The target was L-dopachrome isomerase from Desulfovibrionaceae, and the site was a patch of loops and neighbouring helices that mixed charged side chains with aromatic ones. The binder was an antibody Fv.

Target sequence: MPYVRVETNAQIVDENFVADLSKLTAEKVGKPEAYVMISVHGGVNMSFGGTAAPCALLTLKSLGLQAAQCKELSAVLCGFMGDKLSIPADRIYVEMDTHDREMFGWNGNTFG

Starting Fv: VH: QVQLVQSGAEVKKPGASVKVSCKGSGYTFTREYIHWVRQAPGQRLEWIGEIYPASGSTYYNQKFKGRVTLTVDISASTAYMELSSLRSEDTAVYYCARAVVDFRLGPRLDVWGQGTLVTVSS VL: DVVMTQSPLSLPVTPGEPASISCRSSQSLLTDDGNQVLNWYLQKPGQSPQLLIYGVSNRASGVPDRFSGSGSGTDFTLKISRVEAEDVGVYYCMQNVQRLVTFGQGTKVEIK

Modelled complex:
Amino acid sequence: MPYVRVETNAQIVDENFVADLSKLTAEKVGKPEAYVMISVHGGVNMSFGGTAAPCALLTLKSLGLQAAQCKELSAVLCGFMGDKLSIPADRIYVEMDTHDREMFGWNGNTFG
Amino acid sequence: QVQLVQSGAEVKKPGASVKVSCKGSGYTFTREYIHWVRQAPGQRLEWIGEIYPASGSTYYNQKFKGRVTLTVDISASTAYMELSSLRSEDTAVYYCARAVVDFRLGPRLDVWGQGTLVTVSS
Amino acid sequence: DVVMTQSPLSLPVTPGEPASISCRSSQSLLTDDGNQVLNWYLQKPGQSPQLLIYGVSNRASGVPDRFSGSGSGTDFTLKISRVEAEDVGVYYCMQNVQRLVTFGQGTKVEIK
Repeated sequence: MPYVRVETNAQIVDENFVADLSKLTAEKVGKPEAYVMISVHGGVNMSFGGTAAPCALLTLKSLGLQAAQCKELSAVLCGFMGDKLSIPADRIYVEMDTHDREMFGWNGNTFG
Repeated sequence: QVQLVQSGAEVKKPGASVKVSCKGSGYTFTREYIHWVRQAPGQRLEWIGEIYPASGSTYYNQKFKGRVTLTVDISASTAYMELSSLRSEDTAVYYCARAVVDFRLGPRLDVWGQGTLVTVSS
Repeated sequence: DVVMTQSPLSLPVTPGEPASISCRSSQSLLTDDGNQVLNWYLQKPGQSPQLLIYGVSNRASGVPDRFSGSGSGTDFTLKISRVEAEDVGVYYCMQNVQRLVTFGQGTKVEIK
């Protein structure tokens, strides 16, 4: 049940940005794309290292996400942002988390 | 009622390609996966791959990767399986099936097409 | 690949008697997100397969309560409490863990 949120000061003009990120997330997390939620916020008022040069925060949450996956996921997501928006990887944070099944809801219930 | 209706039987020569159609009705076509499964005479069920109609995303059994292409036409509520470079061992009944997306209990193939016999003969 | 092994491969039965079919996976079907996608199908003579049991123990719509599923990890069982003539056909277990689908060899149930 992967969720990716993107916050960036870059403008997102690629109409395929969300669709491409959804497919990549499903592939790299290893879950059906039907489970993937993507939320994208461009043009945000942000700074990193004291400047407004292009930067981003990505938040990936997925039930059962393991710490062992996180290096590759960070590299892949940073690569995606570089390819799509020309944001340097050293100006991107990637925050990654999992959930307890009983504390993650869907369809009026939890996964527990 | 939910239905999957497949195209008719086909006879092909080795080296040819076949494209089987699967038309869905009675449900929102884009919300559920379509899987393809084949059964050679007297053999077990063999999974070919899946497609998510909402995005066109596919995942294939490696045995068939490079020879199979799954596609959808959302406006026609129809899925297609194309298998190329046919050989006699590809003779089988080919099924499409709807995989219900269930985040809690997992996917299940709850509605199957009637099957399409593909015969590959030299 | 996850190999699914069924036992027995042929099961002659007398109507009214119980029947039991075993399915063993080469790997545990317990995933980090807690799902066990182990399903049972019946293929009656000359017909397409039909779903009987999903998620180990849940009966599909319209399936009589004489059918039940159980098990966990690598060992799973389908039981028919009282076999009827209409229950003849080939029973398949199926797993859909790690996005790859594999079926067991099938168990042919027939009236003796």

Numbering runs sequentially along each chain rather than following an antibody scheme. All structures and binding effects here came from computation, not experiment.

At the start, the heavy chain covered target P32 through Y35 and reached target K23, W106 and F111. The light chain met target G30, K31, L63, G64, Q66 and R101. Each mutant was built on the incumbent, the best design so far, and compared with it.

## Mutant 1: heavy-chain S57T/light-chain R99E

Heavy-chain S57 in CDR-H2 hydrogen-bonded to target E33, and light-chain R99 in CDR-L3 lay against target G30. Predicted affinity decreased sharply, and no reliable pose emerged. Branching beside the hydrogen bond or the charge reversal could have been responsible.

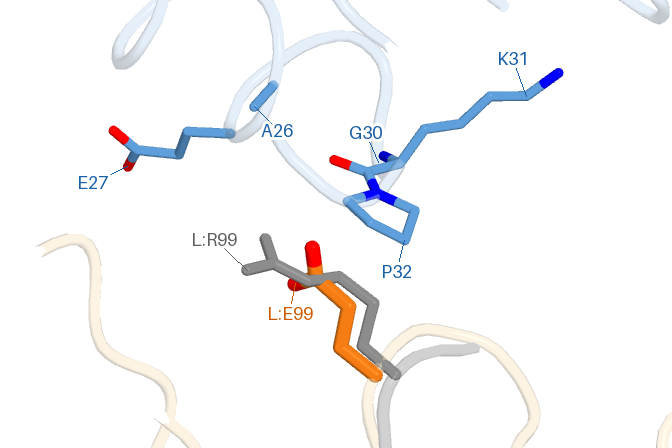
Light-chain R99E overlaid on the earlier pose near target G30, K31 and P32, with the old side chain gray, the new one orange and target residues blue. Only one of the repeated predictions is pictured each time, with dashes for its possible hydrogen bonds; only those that persist from model to model count as bonds in the text.

## Mutant 2: heavy-chain L105F/light-chain D32S

Heavy-chain L105 in CDR-H3 had no persistent target contact, while light-chain D32 in CDR-L1 touched target G64 and Q66. The pair caused a large decrease in predicted affinity. With the binding geometry uncertain, neither mutation could be singled out.

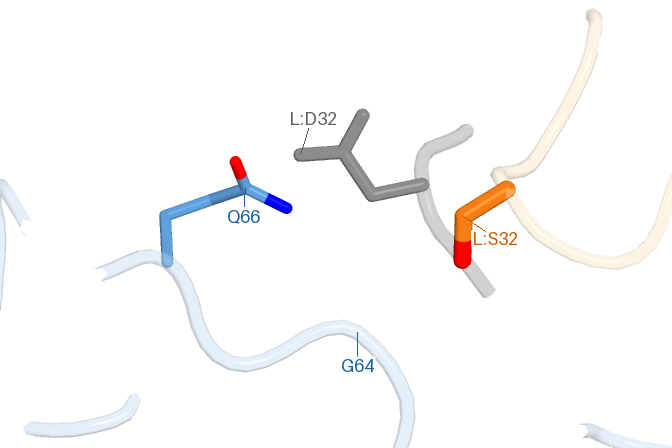
Light-chain D32S overlaid on the earlier pose beside target G64 and Q66.

## Mutant 3: heavy-chain F103L

Heavy-chain F103 in CDR-H3 sat among target Y35, W106 and F111. Predicted affinity increased, and this mutant became the incumbent. Leucine kept those aromatic neighbours and also reached target M1, suggesting that a smaller, more flexible hydrophobic group fitted the cluster better than a ring.

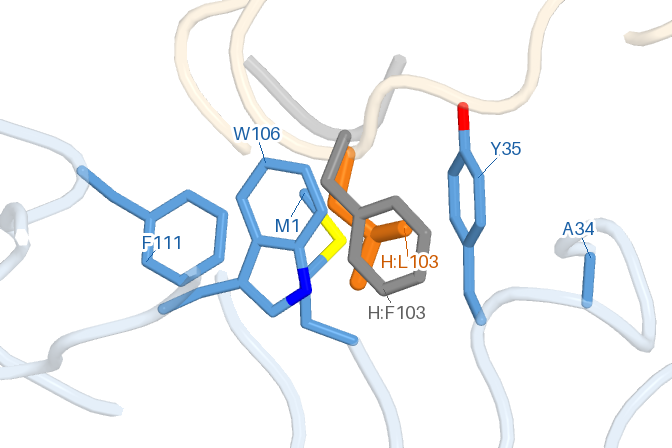
Heavy-chain F103L among target M1, Y35, W106 and F111.

## Mutant 4: heavy-chain S57R/L103Y

Heavy-chain S57 hydrogen-bonded to target E33, and heavy-chain L103 contacted target M1, Y35, W106 and F111. A steep decrease in predicted affinity followed, with no dependable pose. Arginine may have been too long, or tyrosine too bulky and polar for the hydrophobic cluster.

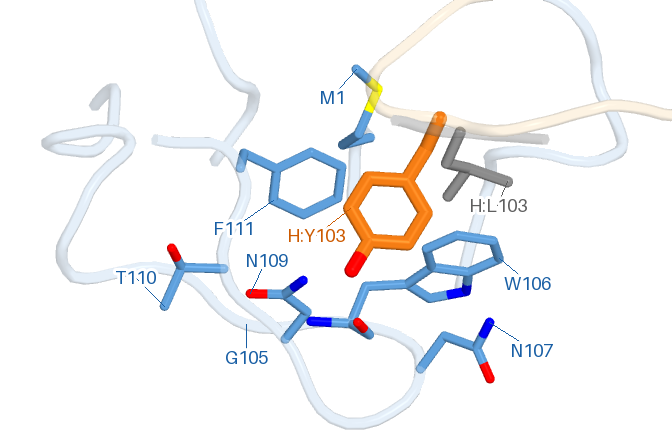
Heavy-chain L103Y superimposed on the earlier pose near target M1, W106 and F111.

## Mutant 5: light-chain T31Q

Light-chain T31 in CDR-L1 made no lasting contact with the target. The mutation increased predicted affinity and was carried forward. Glutamine made no lasting contact either, so the contacts did not explain the gain.

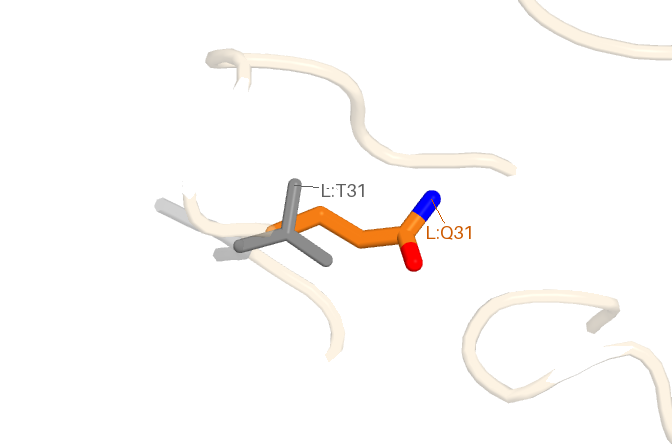
Light-chain T31Q, with no target residue close enough to draw.

## Mutant 6: heavy-chain Y33D/S57T

Heavy-chain Y33 in CDR-H1 rested on target P32 and A34 and hydrogen-bonded to the backbone of target E33, a residue also bonded by heavy-chain S57. Predicted affinity decreased greatly, and the Fv could not be placed with confidence. Replacing a ring with a short acid near target E33 was plausibly costly, although S57T may have contributed.

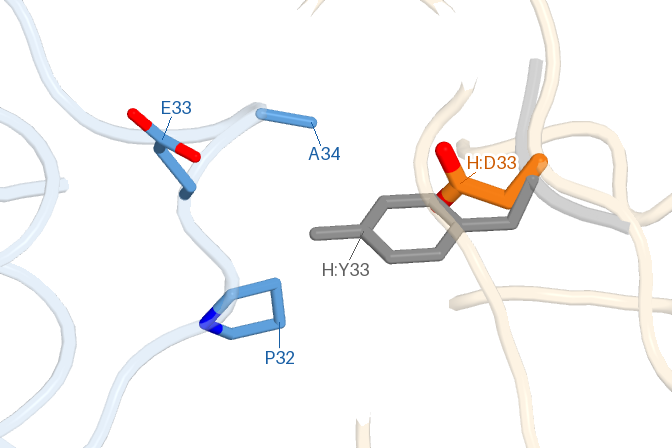
Heavy-chain Y33D overlaid on the earlier pose beside target P32, E33 and A34.

## Mutant 7: light-chain N96R/Q98G

Neither light-chain N96 nor Q98, both in CDR-L3, consistently touched the target. Together the mutations increased predicted affinity, giving a new incumbent. The replacements formed no steady contacts, so any explanation, such as altered loop shape or charge, remained a guess.

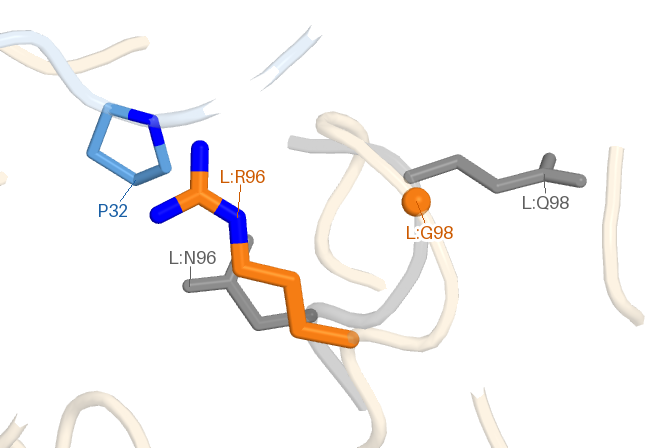
Light-chain N96R/Q98G with target P32.

## Mutant 8: heavy-chain S55Y/V101L

Heavy-chain S55 in CDR-H2 hydrogen-bonded to target E33 and, through its backbone, to target K23. Heavy-chain V101 in CDR-H3 lay against target A34 and Y35. The result was a large decrease in predicted affinity and an unresolved binding mode. Both replacements were bigger, so crowding at either position was possible.

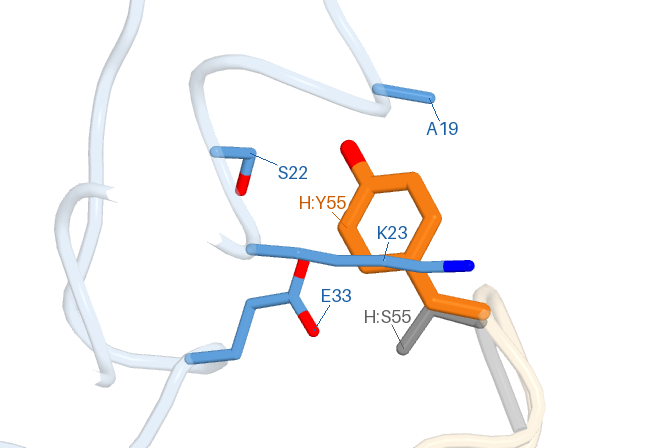
Heavy-chain S55Y near target A19, S22, K23 and E33.

## Mutant 9: heavy-chain S57T/R104A

Heavy-chain S57 still bonded to target E33. Heavy-chain R104 in CDR-H3 leaned on target W106 and F111 and hydrogen-bonded to the backbone of target T110. Predicted affinity decreased steeply, without a trustworthy pose. Alanine probably could not reach arginine's partners, but its effect was inseparable from that of S57T.

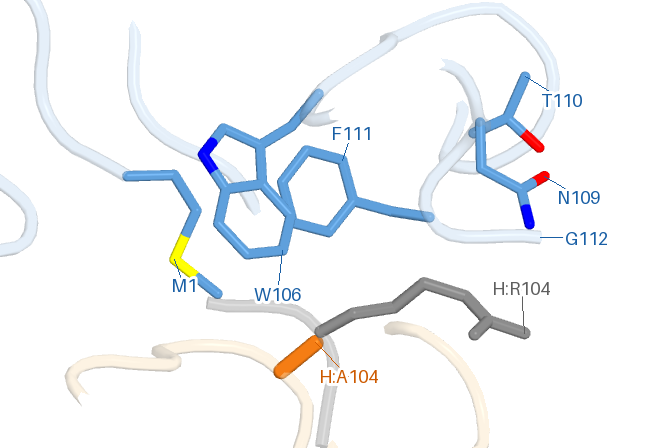
Heavy-chain R104A superimposed on the earlier pose near target W106, T110 and F111.

## Mutant 10: light-chain D33N

Light-chain D33 in CDR-L1 formed a salt bridge with target K31, touched target M1 and L63, and hydrogen-bonded through its backbone to target R101. Neutralizing it sharply decreased predicted affinity. Asparagine only grazed target M1, L63, R101 and F111. Heavy-chain Y33 also lost its bond to the target A34 backbone, and light-chain R99 its contact with target K31. The salt bridge apparently helped hold this version of the interface together.

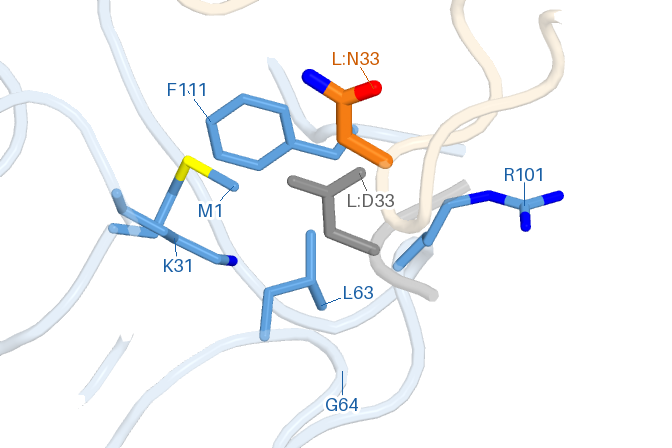
Light-chain D33N among target M1, K31, L63 and R101.

## Mutant 11: heavy-chain D102I/light-chain D32T

Heavy-chain D102 in CDR-H3 only brushed target Y35 and W106, while light-chain D32 contacted target G64. Predicted affinity showed another large decrease, and no convincing complex was found. Each mutation swapped an acid for a branched side chain, which might have disturbed either loop.

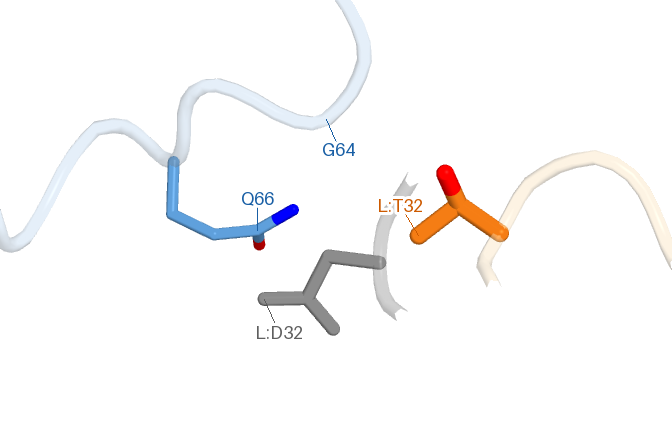
Light-chain D32T overlaid on the earlier pose beside target G64 and Q66.

## Mutant 12: heavy-chain R104F/light-chain G34Y

Heavy-chain R104 contacted target W106, F111 and the T110 backbone, whereas light-chain G34 in CDR-L1 scarcely reached target R101. Predicted affinity increased, and both mutations joined the incumbent.

Phenylalanine gave up the backbone hydrogen bond but lay across target W106, N109, T110 and F111, and tyrosine settled against target M1 and Y35. Light-chain D32 left target G64 and bonded through its backbone to target R101. Light-chain N35 also hydrogen-bonded to target R101, and light-chain R99 gained contact with target P32. Broader hydrophobic coverage probably helped, though neither mutation was tested alone.

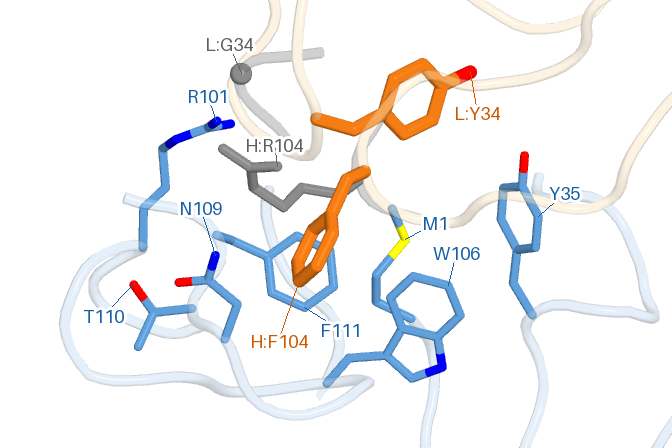
Heavy-chain R104F/light-chain G34Y with target M1, Y35, R101, W106, N109, T110 and F111.

## Mutant 13: heavy-chain Y59F

Heavy-chain Y59 in CDR-H2 had no stable target partner. Predicted affinity was essentially unchanged, so the incumbent stayed. Phenylalanine also lacked a partner, suggesting that the hydroxyl mattered little.

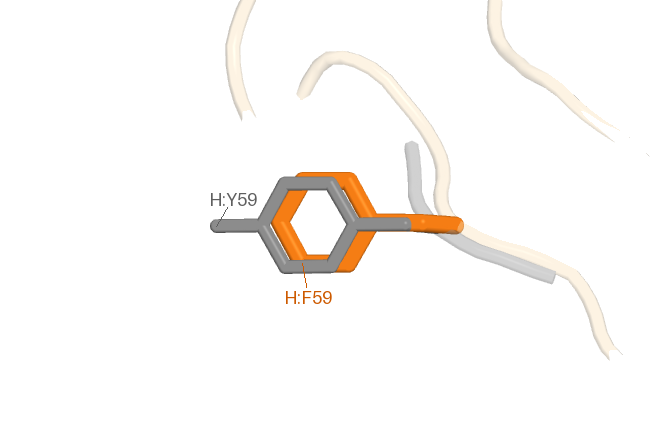
Heavy-chain Y59F, with no target residue near enough to show.

## Mutant 14: light-chain D33N

In the current incumbent, light-chain D33 touched target M1, K31 and L63 and retained its salt bridge to that lysine. This time predicted affinity held about level, and the mutation was not kept. Asparagine contacted target F111 instead, light-chain D32 regained target G64, and light-chain Y34 traded target M1 for R101. The aromatic pair from mutant 12 had probably made the salt bridge less necessary.

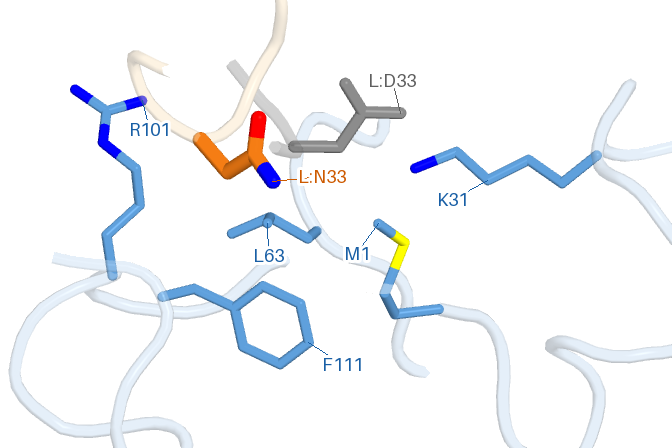
Light-chain D33N near target M1, K31, L63, R101 and F111.

## Mutant 15: heavy-chain Y33K/Y52G

Heavy-chain Y33 covered target P32 and A34 and hydrogen-bonded to the backbones of target E33 and A34. Heavy-chain Y52 in CDR-H2 pressed against target E33 and A34. Replacing both greatly decreased predicted affinity and left the pose uncertain. Lost ring packing was a likely cause, consistent with mutant 6.

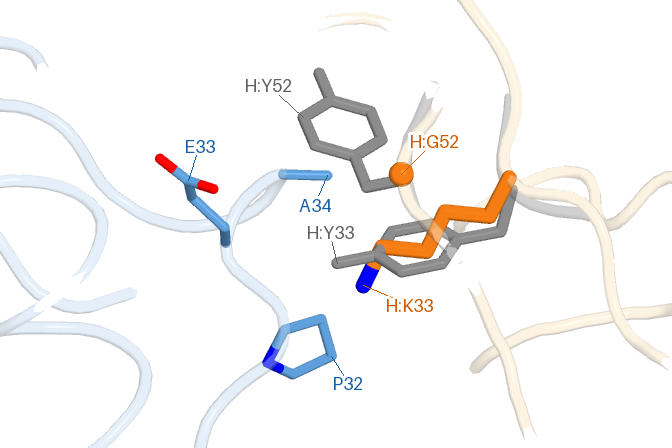
Heavy-chain Y33K/Y52G overlaid on the earlier pose beside target P32, E33 and A34.

## The final design and what the predictions favored

Mutant 12 was the overall best, carrying heavy-chain F103L/R104F and light-chain T31Q/G34Y/N96R/Q98G. Its predicted affinity was far higher than the starting design's, although confidence in the modelled interface was only moderate.

Final Fv: VH: QVQLVQSGAEVKKPGASVKVSCKGSGYTFTREYIHWVRQAPGQRLEWIGEIYPASGSTYYNQKFKGRVTLTVDISASTAYMELSSLRSEDTAVYYCARAVVDLFLGPRLDVWGQGTLVTVSS VL: DVVMTQSPLSLPVTPGEPASISCRSSQSLLQDDYNQVLNWYLQKPGQSPQLLIYGVSNRASGVPDRFSGSGSGTDFTLKISRVEAEDVGVYYCMQRVGRLVTFGQGTKVEIK

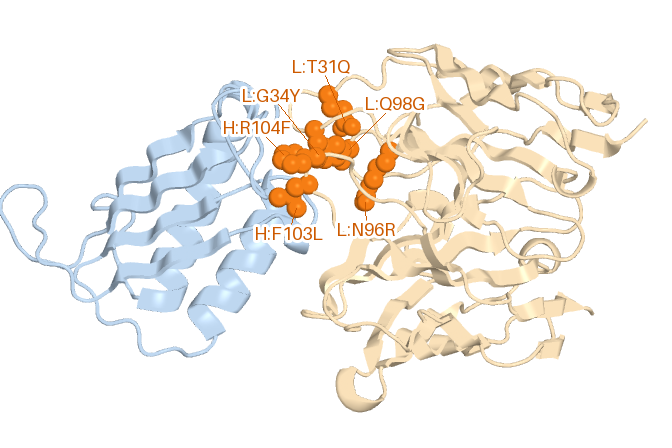
The final complex, with the target pale blue, the binder pale orange and side chains that differ from the start as orange spheres.

The predictions favored hydrophobic coverage of target M1, Y35, W106 and F111: leucine rather than a ring at heavy-chain 103, and the pairing of heavy-chain F104 with light-chain Y34. Along target P32 to Y35, they favored keeping the rings of heavy-chain Y33 and Y52, small polar heavy-chain S55 and S57, and compact heavy-chain V101, though that evidence came entirely from double mutants.

On the polar side, light-chain D32 and N35 bonded to target R101, while light-chain D33 and R99 engaged target K31. The acid at light-chain 33 mattered greatly before the aromatic pair arrived and little afterward. Light-chain T31Q and N96R/Q98G were favored without steady target contacts.

The predictions argued against combinations that removed the contacting heavy-chain tyrosines, enlarged the serines beside target E33, cut heavy-chain 104 down to alanine, replaced light-chain D32 or reversed the charge of light-chain R99.